Design review of a nanobody against an Arthrobacter HPt domain-containing protein

The starting design is a 122-residue nanobody that sits against the helices of an HPt domain-containing protein from Arthrobacter, using all three CDR loops and part of its framework. All structures and binding outcomes here are computed rather than measured.

Target sequence: MIPALDAFAFEILAEDLGTDDASDFLTSFEALLTGRIQRIERALQAQDEEAITEALLSLQASAAMAGAAQLQASATHALMQQPMRSTPPGPLVRKLQGQADMFKDALVTFHHIGYSPITHMHMPPRSKLS

Starting design: QWQLVESGGGLVQAGGSLRLSCTASGFTSSRYLMGWYRQTAGNEREWVAFILPGRVTKYADSVKGRFTISRDNAKNTVYLQMNSLKPEDTAVYYCATLRVFPTPDPDDRDYWGQGTPVTVSS

Backbone model:
């Protein structure tokens, strides 16, 4: 089963960046998704193989880091098509939009679990409180 | 203006090593997902390795254990150490950025270097 949000990926991000910066990364990734999908759509409509490649690589890489496994898998599959410009834009864009919606829903739930002040363990909050 | 400058490509024998460098100017690269892509003679471009603002890395399966991506924030530079090179690694290697956090730059786009050719002879 491919999850919409891989919580293990967040643990890796948080270990490296701290929990606040890892949360900001996921929030920023989600906020940029609409633009990334529109960029893919425009590139496909233009049949511009280079623009399609760059847009799909951008989604693939950012999704991999965010733990957006469904989006990562869809971008990977699309990059394997030869030529990519023969891919019908409508079905791919609808699939990506649905997966983006699933990621957004998973992120809302994740924020409720991961950021509750009541779950403070034995360490004070980070010095950055803004 | 934002620029990425790549270096370190060249000709090497199979089994050899190369280190690619990508120096950013006009922005602080530590706030971006930085990575390497390569384009082979078959016109296939594939990702090779990425590094987050911290030290989290990801690698394509074809290069795991042989390639290492790293970052020197003081030099605003990302490196790709390539060991145990194979003829299949022959490609033009591109450095790229992806915006993954809010930035003061109003442009919302990825940046690519000019590419640095790597040839691995058998």
């Amino acid at each position: 089963m491919i999850p919409a949000l891989d919580a293990f990926a967040f643990e890796i991000l948080a270990e490296d960046l701290g929990t606040d910066d890892a949360s900001d990364f996921l929030t920023s990734f989600e906020a940029l998704l609409t633009g990334r999908i529109q960029r893919i759509e425009r590139a496909l409509q233009a049949q511009d193989e280079e623009a399609i490649t760059e847009a799909l690589l951008s989604l693939q890489a950012s999704a991999a880091m965010a733990g957006a496994a469904q989006l990562q898998a869809s971008a990977t599959h699309a990059l394997m098509q030869q030529p990519m410009r023969s891919t019908p834009p409508g079905p791919l864009v609808r699939k990506l939009q649905g997966q983006a919606d699933m990621f957004k829903d998973a992120l809302v739930t994740f924020h409720h679990i991961g950021y509750s002040p009541i779950t403070h363990m034995h360490m004070p909050p980070r010095s950055k409180l803004s | 203006q934002w620029q990425l400058v790549e270096s370190g490509g060249g000709l090497v024998q199979a089994g050899g090593s190369l280190r690619l460098s990508c120096t950013a100017s006009g922005f602080t690269s530590s706030r971006y997902l930085m990575g390497w892509y390569r384009q082979t003679a078959g016109n296939e471009r594939e990702w090779v390795a990425f590094i987050l603002p911290g030290r989290v890395t990801k690698y394509a399966d074809s290069v795991k254990g042989r390639f290492t991506i790293s970052r020197d924030n003081a030099k605003n530079t990302v490196y790709l150490q390539m060991n145990s090179l194979k003829p299949e690694d022959t490609a033009v290697y591109y450095c790229a950025t992806l915006r993954v956090f809010p930035t003061p730059d109003p442009d919302d786009r990825d940046y690519w270097g000019q590419g640095t050719p790597v040839t691995v002879s058998s």

Numbering is sequential along each chain and follows no antibody scheme. Binder Leu33, Phe50 and Leu52 cover a nonpolar patch formed by target Leu13, Phe25, Ala61 and Met65, while the CDR2 backbone hydrogen-bonds to target Asp16. In CDR3, Asp110 pairs with target Arg39, and in the framework, Arg45 pairs with target Glu50 and Glu54. Each variant edits the parent, meaning the best binder design so far.

1. The edit p.Pro102Ser replaces a CDR3 proline that grazes target Ser28. Judged against the parent, it confers greatly diminished predicted binding. The variant cannot be placed reliably on the target, so its contacts are unknown. A small polar side chain may be a poor substitute for the nonpolar ring.

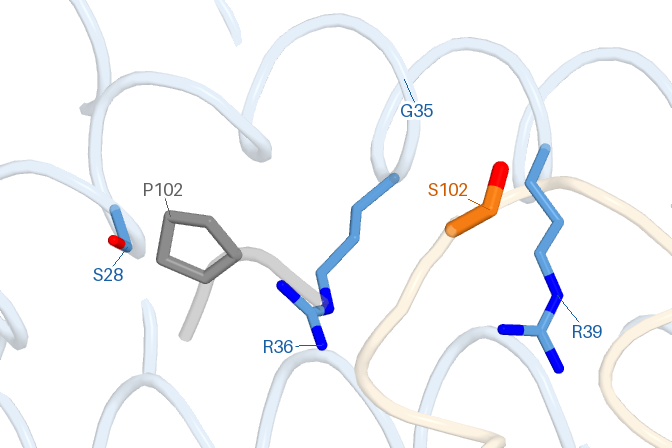
The edit p.Pro102Ser is laid onto the parent's pose, with the old side chain gray, the new one orange, and target Ser28, Gly35, Arg36 and Arg39 blue. Throughout, dashed lines are the polar contacts of just the one model drawn; the discussion ignores those that don't recur across predictions.

2. In p.Val56Arg + p.Val100Phe, the CDR2 valine being replaced touches target Ile12 and Asp16, and the CDR3 valine touches target Phe25. The variant's predicted affinity comes out far behind the parent's. No dependable binding geometry emerges. Both edits add bulk where the surfaces already meet, so crowding is plausible, though either could be responsible.

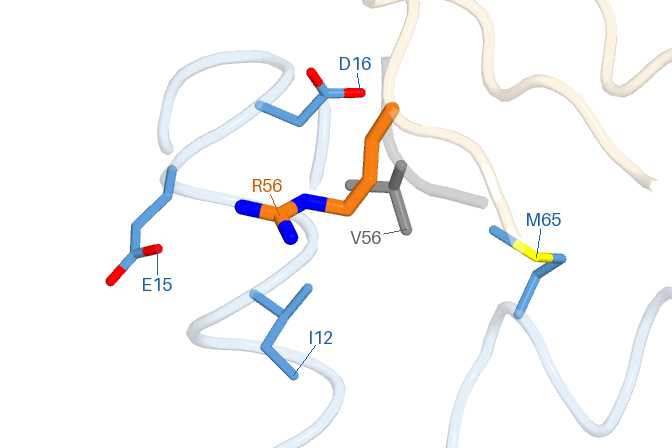
The edit p.Val56Arg is shown with target Ile12, Glu15, Asp16 and Met65.

3. The pair p.Tyr32Ser + p.Val56Ser changes a CDR1 tyrosine with no lasting target contact and the same valine beside target Ile12 and Asp16. It likely makes the nanobody a much tighter binder, and this variant becomes the parent. Ser56 gives up Ile12, keeps the backbone hydrogen bond to Asp16 and adds one from its side chain. Binder Pro102 also settles against target Ser28. A hydroxyl plausibly suits the aspartate better than a methyl group does, but the two edits' contributions cannot be separated.

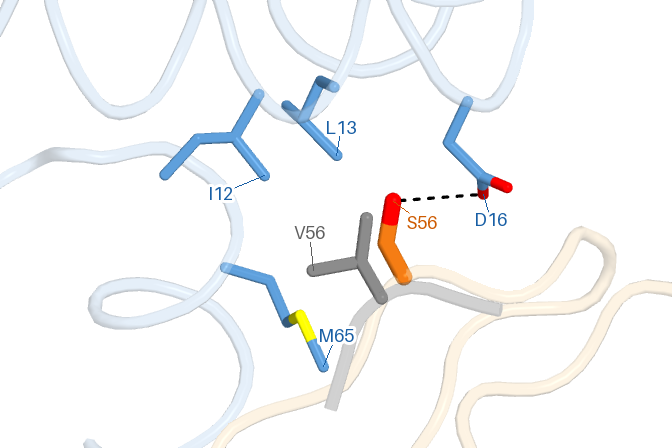
The edit p.Val56Ser is shown with target Ile12, Leu13, Asp16 and Met65.

4. The edit p.Asp107Glu lengthens an acidic CDR3 residue that has no stable contact with the target. In predicted binding, the variant is superior to the parent, and the edit is carried forward. Glu107 makes no stable contact either, so the contacts do not explain the gain.

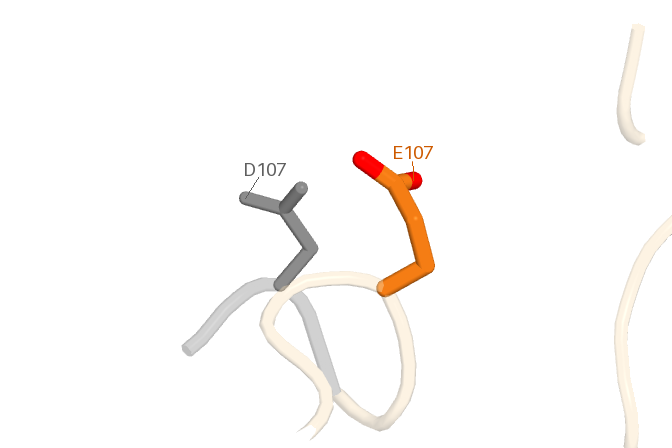
The edit p.Asp107Glu is shown with no target residue near enough to draw.

5. The edit p.Lys58Leu removes the charge from a CDR2 side chain lying against target Ala64 and Met65. Judged against the parent, it confers diminished predicted binding and is dropped. Leu58 touches the same residues, which leaves the cause unclear. Lysine's flexible, unbranched chain may fit better, offering nonpolar contact while its charged tip stays in water.

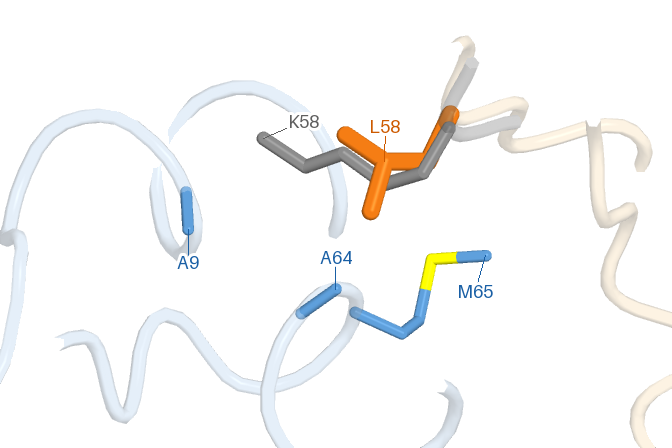
The edit p.Lys58Leu is shown with target Ala9, Ala64 and Met65.

6. The edit p.Pro53Gly replaces a CDR2 proline that does not consistently reach the target. The variant's computed affinity comes out ahead, and it becomes the parent. Gly53 only brushes target Leu17, but neighbouring binder Leu52 now rests against that residue. A freer backbone probably lets the loop seat its leucine more fully.

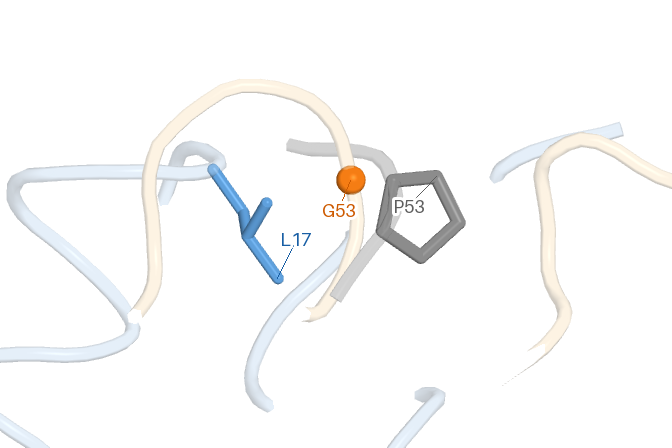
The edit p.Pro53Gly is shown with target Leu17.

7. The pair p.Ser56Thr + p.Asp110Glu enlarges two polar residues. Ser56 hydrogen-bonds to target Asp16 and touches Leu17, while Asp110 pairs with target Arg39 and hydrogen-bonds to Ser58. The edits likely make the nanobody a looser binder than the parent. Both hydrogen bonds survive, Thr56 trades target Leu17 for Leu13, and new salt bridges join Glu110 to target Arg36 and binder Arg55 to target Asp16. These contacts do not explain the loss, although either larger side chain could strain a close fit.

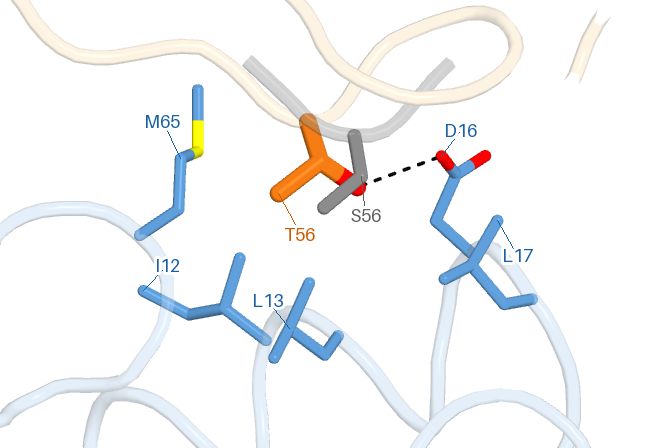
The edit p.Ser56Thr is shown with target Ile12, Leu13, Asp16, Leu17 and Met65.

8. The edit p.Thr57Tyr puts an aromatic ring where a CDR2 threonine skims target Asp16 and Met65. In modelled binding, the variant is inferior to the parent. Tyr57 retains only a glancing contact with Met65, so the ring seems to add bulk without finding a surface to cover.

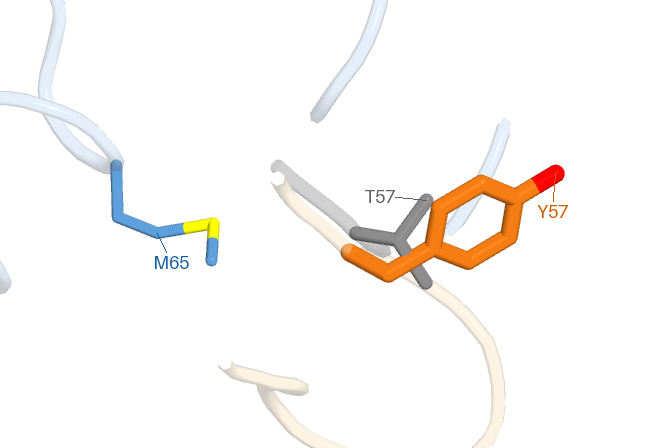
The edit p.Thr57Tyr is shown with target Met65.

9. The pair p.Phe50Leu + p.Leu52Thr shrinks two CDR2 residues. Phe50 lies on target Ala61, and Leu52 nestles among target Leu17, Phe25 and Met65. Judged against the parent, the pair confers sharply diminished predicted binding. Leu50 keeps Ala61 and reaches Met65, while Thr52 exchanges its nonpolar contacts for a hydrogen bond to target Asp16. Uncovering the hydrophobic patch is a likely cost, though neither edit is tested alone.

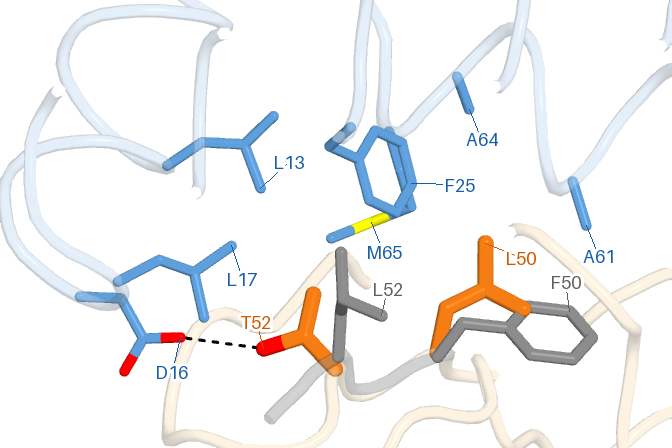
The edits p.Phe50Leu + p.Leu52Thr are shown with target residues including Asp16, Leu17, Phe25, Ala61 and Met65.

10. The edit p.Arg109Lys swaps basic residues at a CDR3 position with no persistent target contact. The variant's predicted affinity comes out about even with that of the parent, which stays. Lys109 also remains off the target, consistent with a tolerated swap that preserves charge.

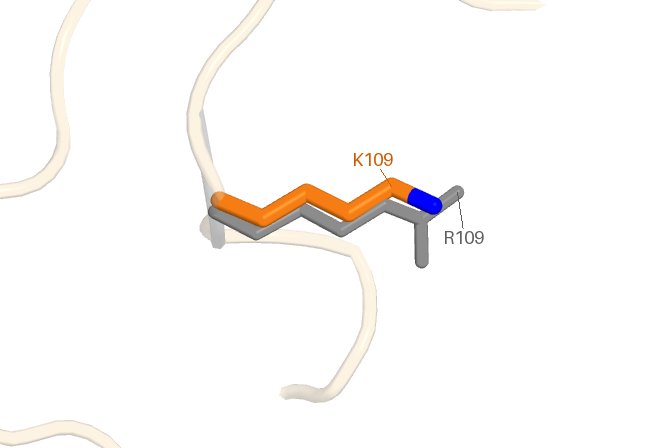
The edit p.Arg109Lys is shown with no target residue near enough to draw.

11. The pair p.Phe50Gln + p.Phe101Pro removes one ring from target Ala61 and another from target Asp24, Phe25 and Ser28. It likely makes the nanobody a far looser binder than the parent. Gln50 touches target Ala61 and Met65 and hydrogen-bonds to the Ala61 backbone, but Pro101 scarcely reaches Ser28. Among other shifts, binder Arg31 loses a salt bridge to target Asp24, while binder Arg45 gains one to target Glu54. Lost aromatic surface or a reshaped CDR3 could account for the result, and neither edit can be singled out.

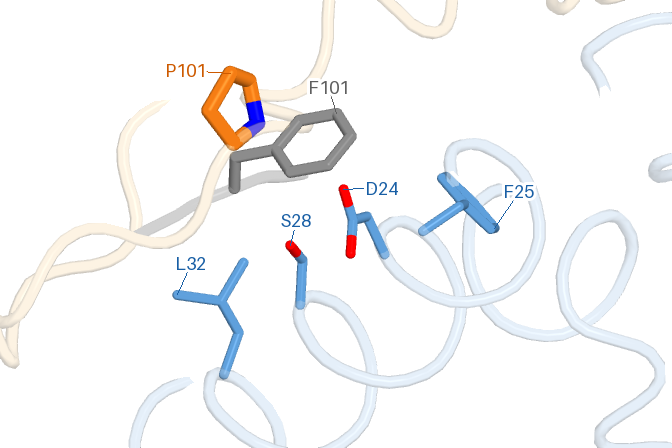
The edit p.Phe101Pro is shown with target Asp24, Phe25, Ser28 and Leu32.

12. The pair p.Lys58Trp + p.Leu98Thr alters a lysine resting on target Met65 and a CDR3 leucine resting on target Ser58. In predicted binding, the variant is far inferior to the parent. Trp58 contacts target Ala64 and Met65 and hydrogen-bonds to the Ala64 backbone, whereas Thr98 loses touch with the target. Binder Arg31 and Trp47 gain contacts as binder Ser56 and Phe101 lose some. This suggests that the large ring, the smaller threonine or both shift how the nanobody sits.

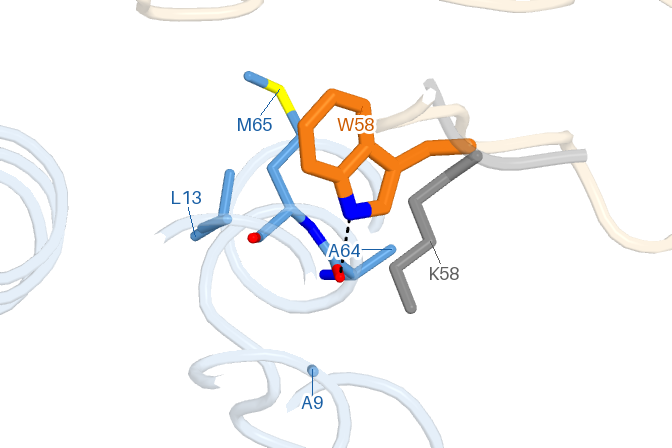
The edit p.Lys58Trp is shown with target Ala9, Leu13, Ala64 and Met65.

13. The edit p.Leu98Ile moves the branch point of the leucine beside target Ser58. Judged against the parent, it confers essentially no change in predicted binding and is not kept. Ile98 holds the same contact, and binder Trp47 gains hydrogen bonds to target Gln60 and the Leu57 backbone without evident benefit. Either aliphatic shape appears adequate here.

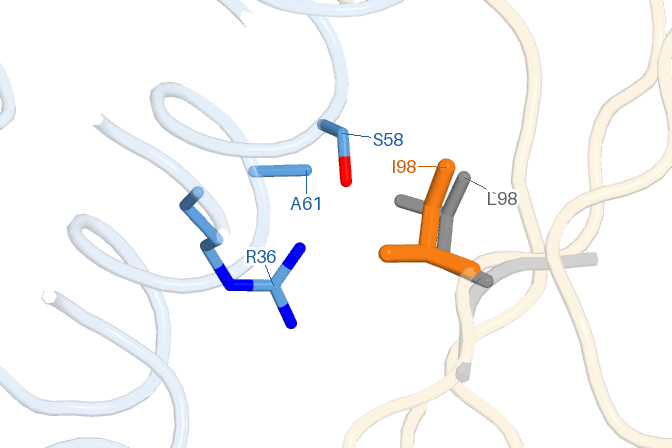
The edit p.Leu98Ile is shown with target Arg36, Ser58 and Ala61.

14. The edit p.Pro102Met replaces the proline, which now lies against target Ser28 and Leu32. The variant's computed affinity comes out roughly even, so the parent stays. Met102 keeps both contacts, reaches target Ala31 and forms a backbone hydrogen bond to Ser28, while binder Phe101 loses its contact with that serine. Set beside p.Pro102Ser, made on an earlier parent, this suggests that nonpolar surface matters more than proline's rigidity.

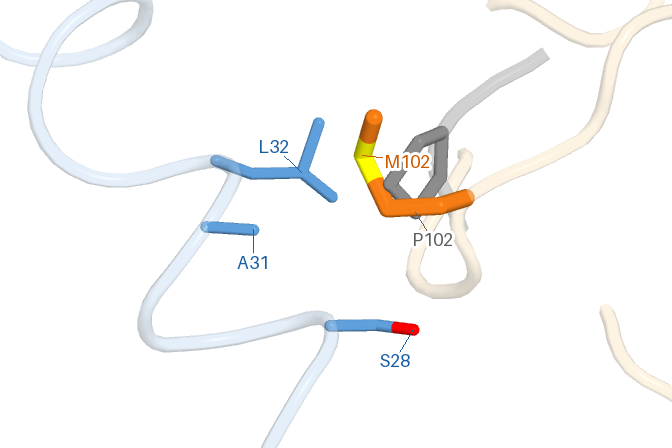
The edit p.Pro102Met is shown with target Ser28, Ala31 and Leu32.

15. The edit p.Leu52Ile reshapes the side chain that meets target Leu17, Phe25 and Met65. It likely makes the nanobody a looser binder than the parent. Ile52 keeps Phe25 and Met65, but both it and binder Ser56 lose Leu17. Branching nearer the backbone probably covers the patch less well, and added CDR2 backbone hydrogen bonds to target Asp16 apparently do not compensate.

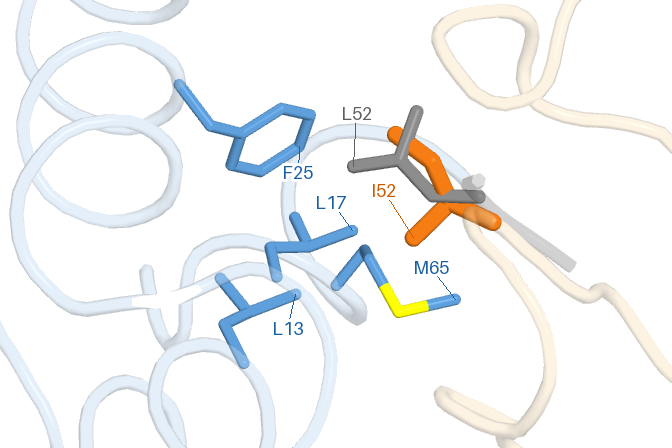
The edit p.Leu52Ile is shown with target Leu13, Leu17, Phe25 and Met65.

16. The edit p.Leu52Gly removes that same side chain from among target Leu17, Phe25 and Met65. In expected binding, the variant is far inferior to the parent. Its placement is too uncertain to assign contacts. Glycine presumably leaves the hydrophobic patch bare, and next to binder Gly53 and Gly54 it may make the loop too mobile.

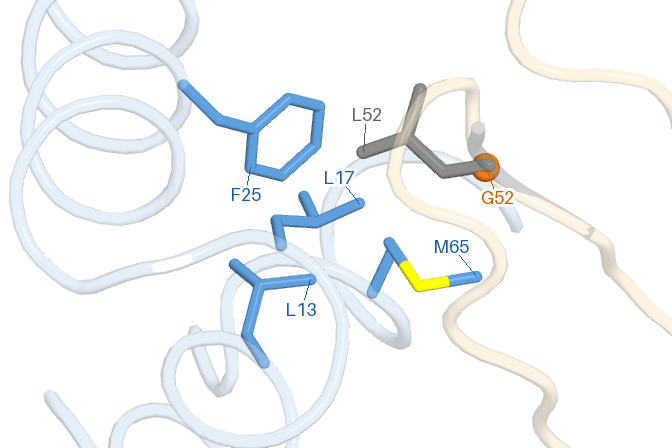
The edit p.Leu52Gly is laid onto the parent's pose with target Leu13, Leu17, Phe25 and Met65.

17. The edit p.Pro102Ile puts a branched side chain where proline meets target Ser28 and Leu32. Judged against the parent, it confers no appreciable change in predicted binding and is not kept. Ile102 touches both residues, while contacts elsewhere are both gained and lost. The position again seems to accept different nonpolar shapes.

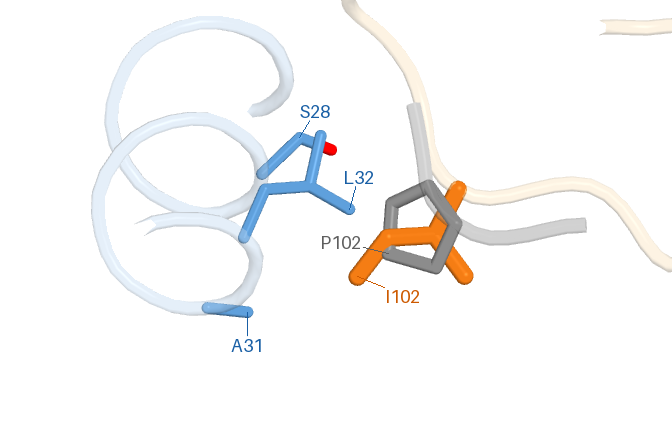
The edit p.Pro102Ile is shown with target Ser28, Ala31 and Leu32.

The best design overall is variant 6, which carries p.Tyr32Ser + p.Pro53Gly + p.Val56Ser + p.Asp107Glu. It is predicted to bind far better than the starting design, and its interface is modelled with confidence.

Final design: QWQLVESGGGLVQAGGSLRLSCTASGFTSSRSLMGWYRQTAGNEREWVAFILGGRSTKYADSVKGRFTISRDNAKNTVYLQMNSLKPEDTAVYYCATLRVFPTPDPEDRDYWGQGTPVTVSS

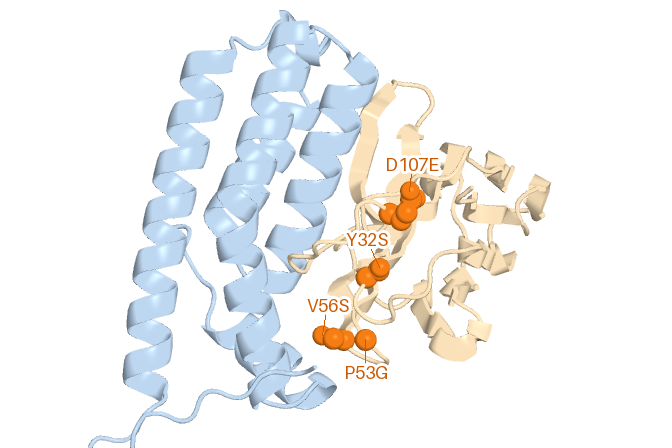
The final complex is shown with the target pale blue, the binder pale orange and the side chains that differ from the start as orange spheres.

The predictions favor a binder that covers target Leu17, Phe25 and Met65 with leucine at position 52, where even isoleucine falls short. Nearby in CDR2, they prefer glycine to proline at 53, threonine to tyrosine at 57 and lysine to leucine at 58. A small hydrogen-bonding serine at 56 appears to suit target Asp16, although that evidence comes from paired edits. In CDR3, they favor a nonpolar residue at 102, facing target Ser28 and Leu32, and accept leucine or isoleucine at 98. They also prefer glutamate to aspartate at 107, for no reason visible in the contacts.

The favored interface keeps binder Phe50 on target Ala61, binder Val100 and Phe101 on target Phe25, and binder Asp110 paired with target Arg39. These positions change only in paired edits, all unfavorable, so their individual importance is uncertain. The predictions argue against shrinking binder Leu52, placing serine at 102 or adding bulk across 56 to 58. Extra salt bridges and hydrogen bonds do not by themselves improve predicted binding, particularly when existing nonpolar contacts are lost.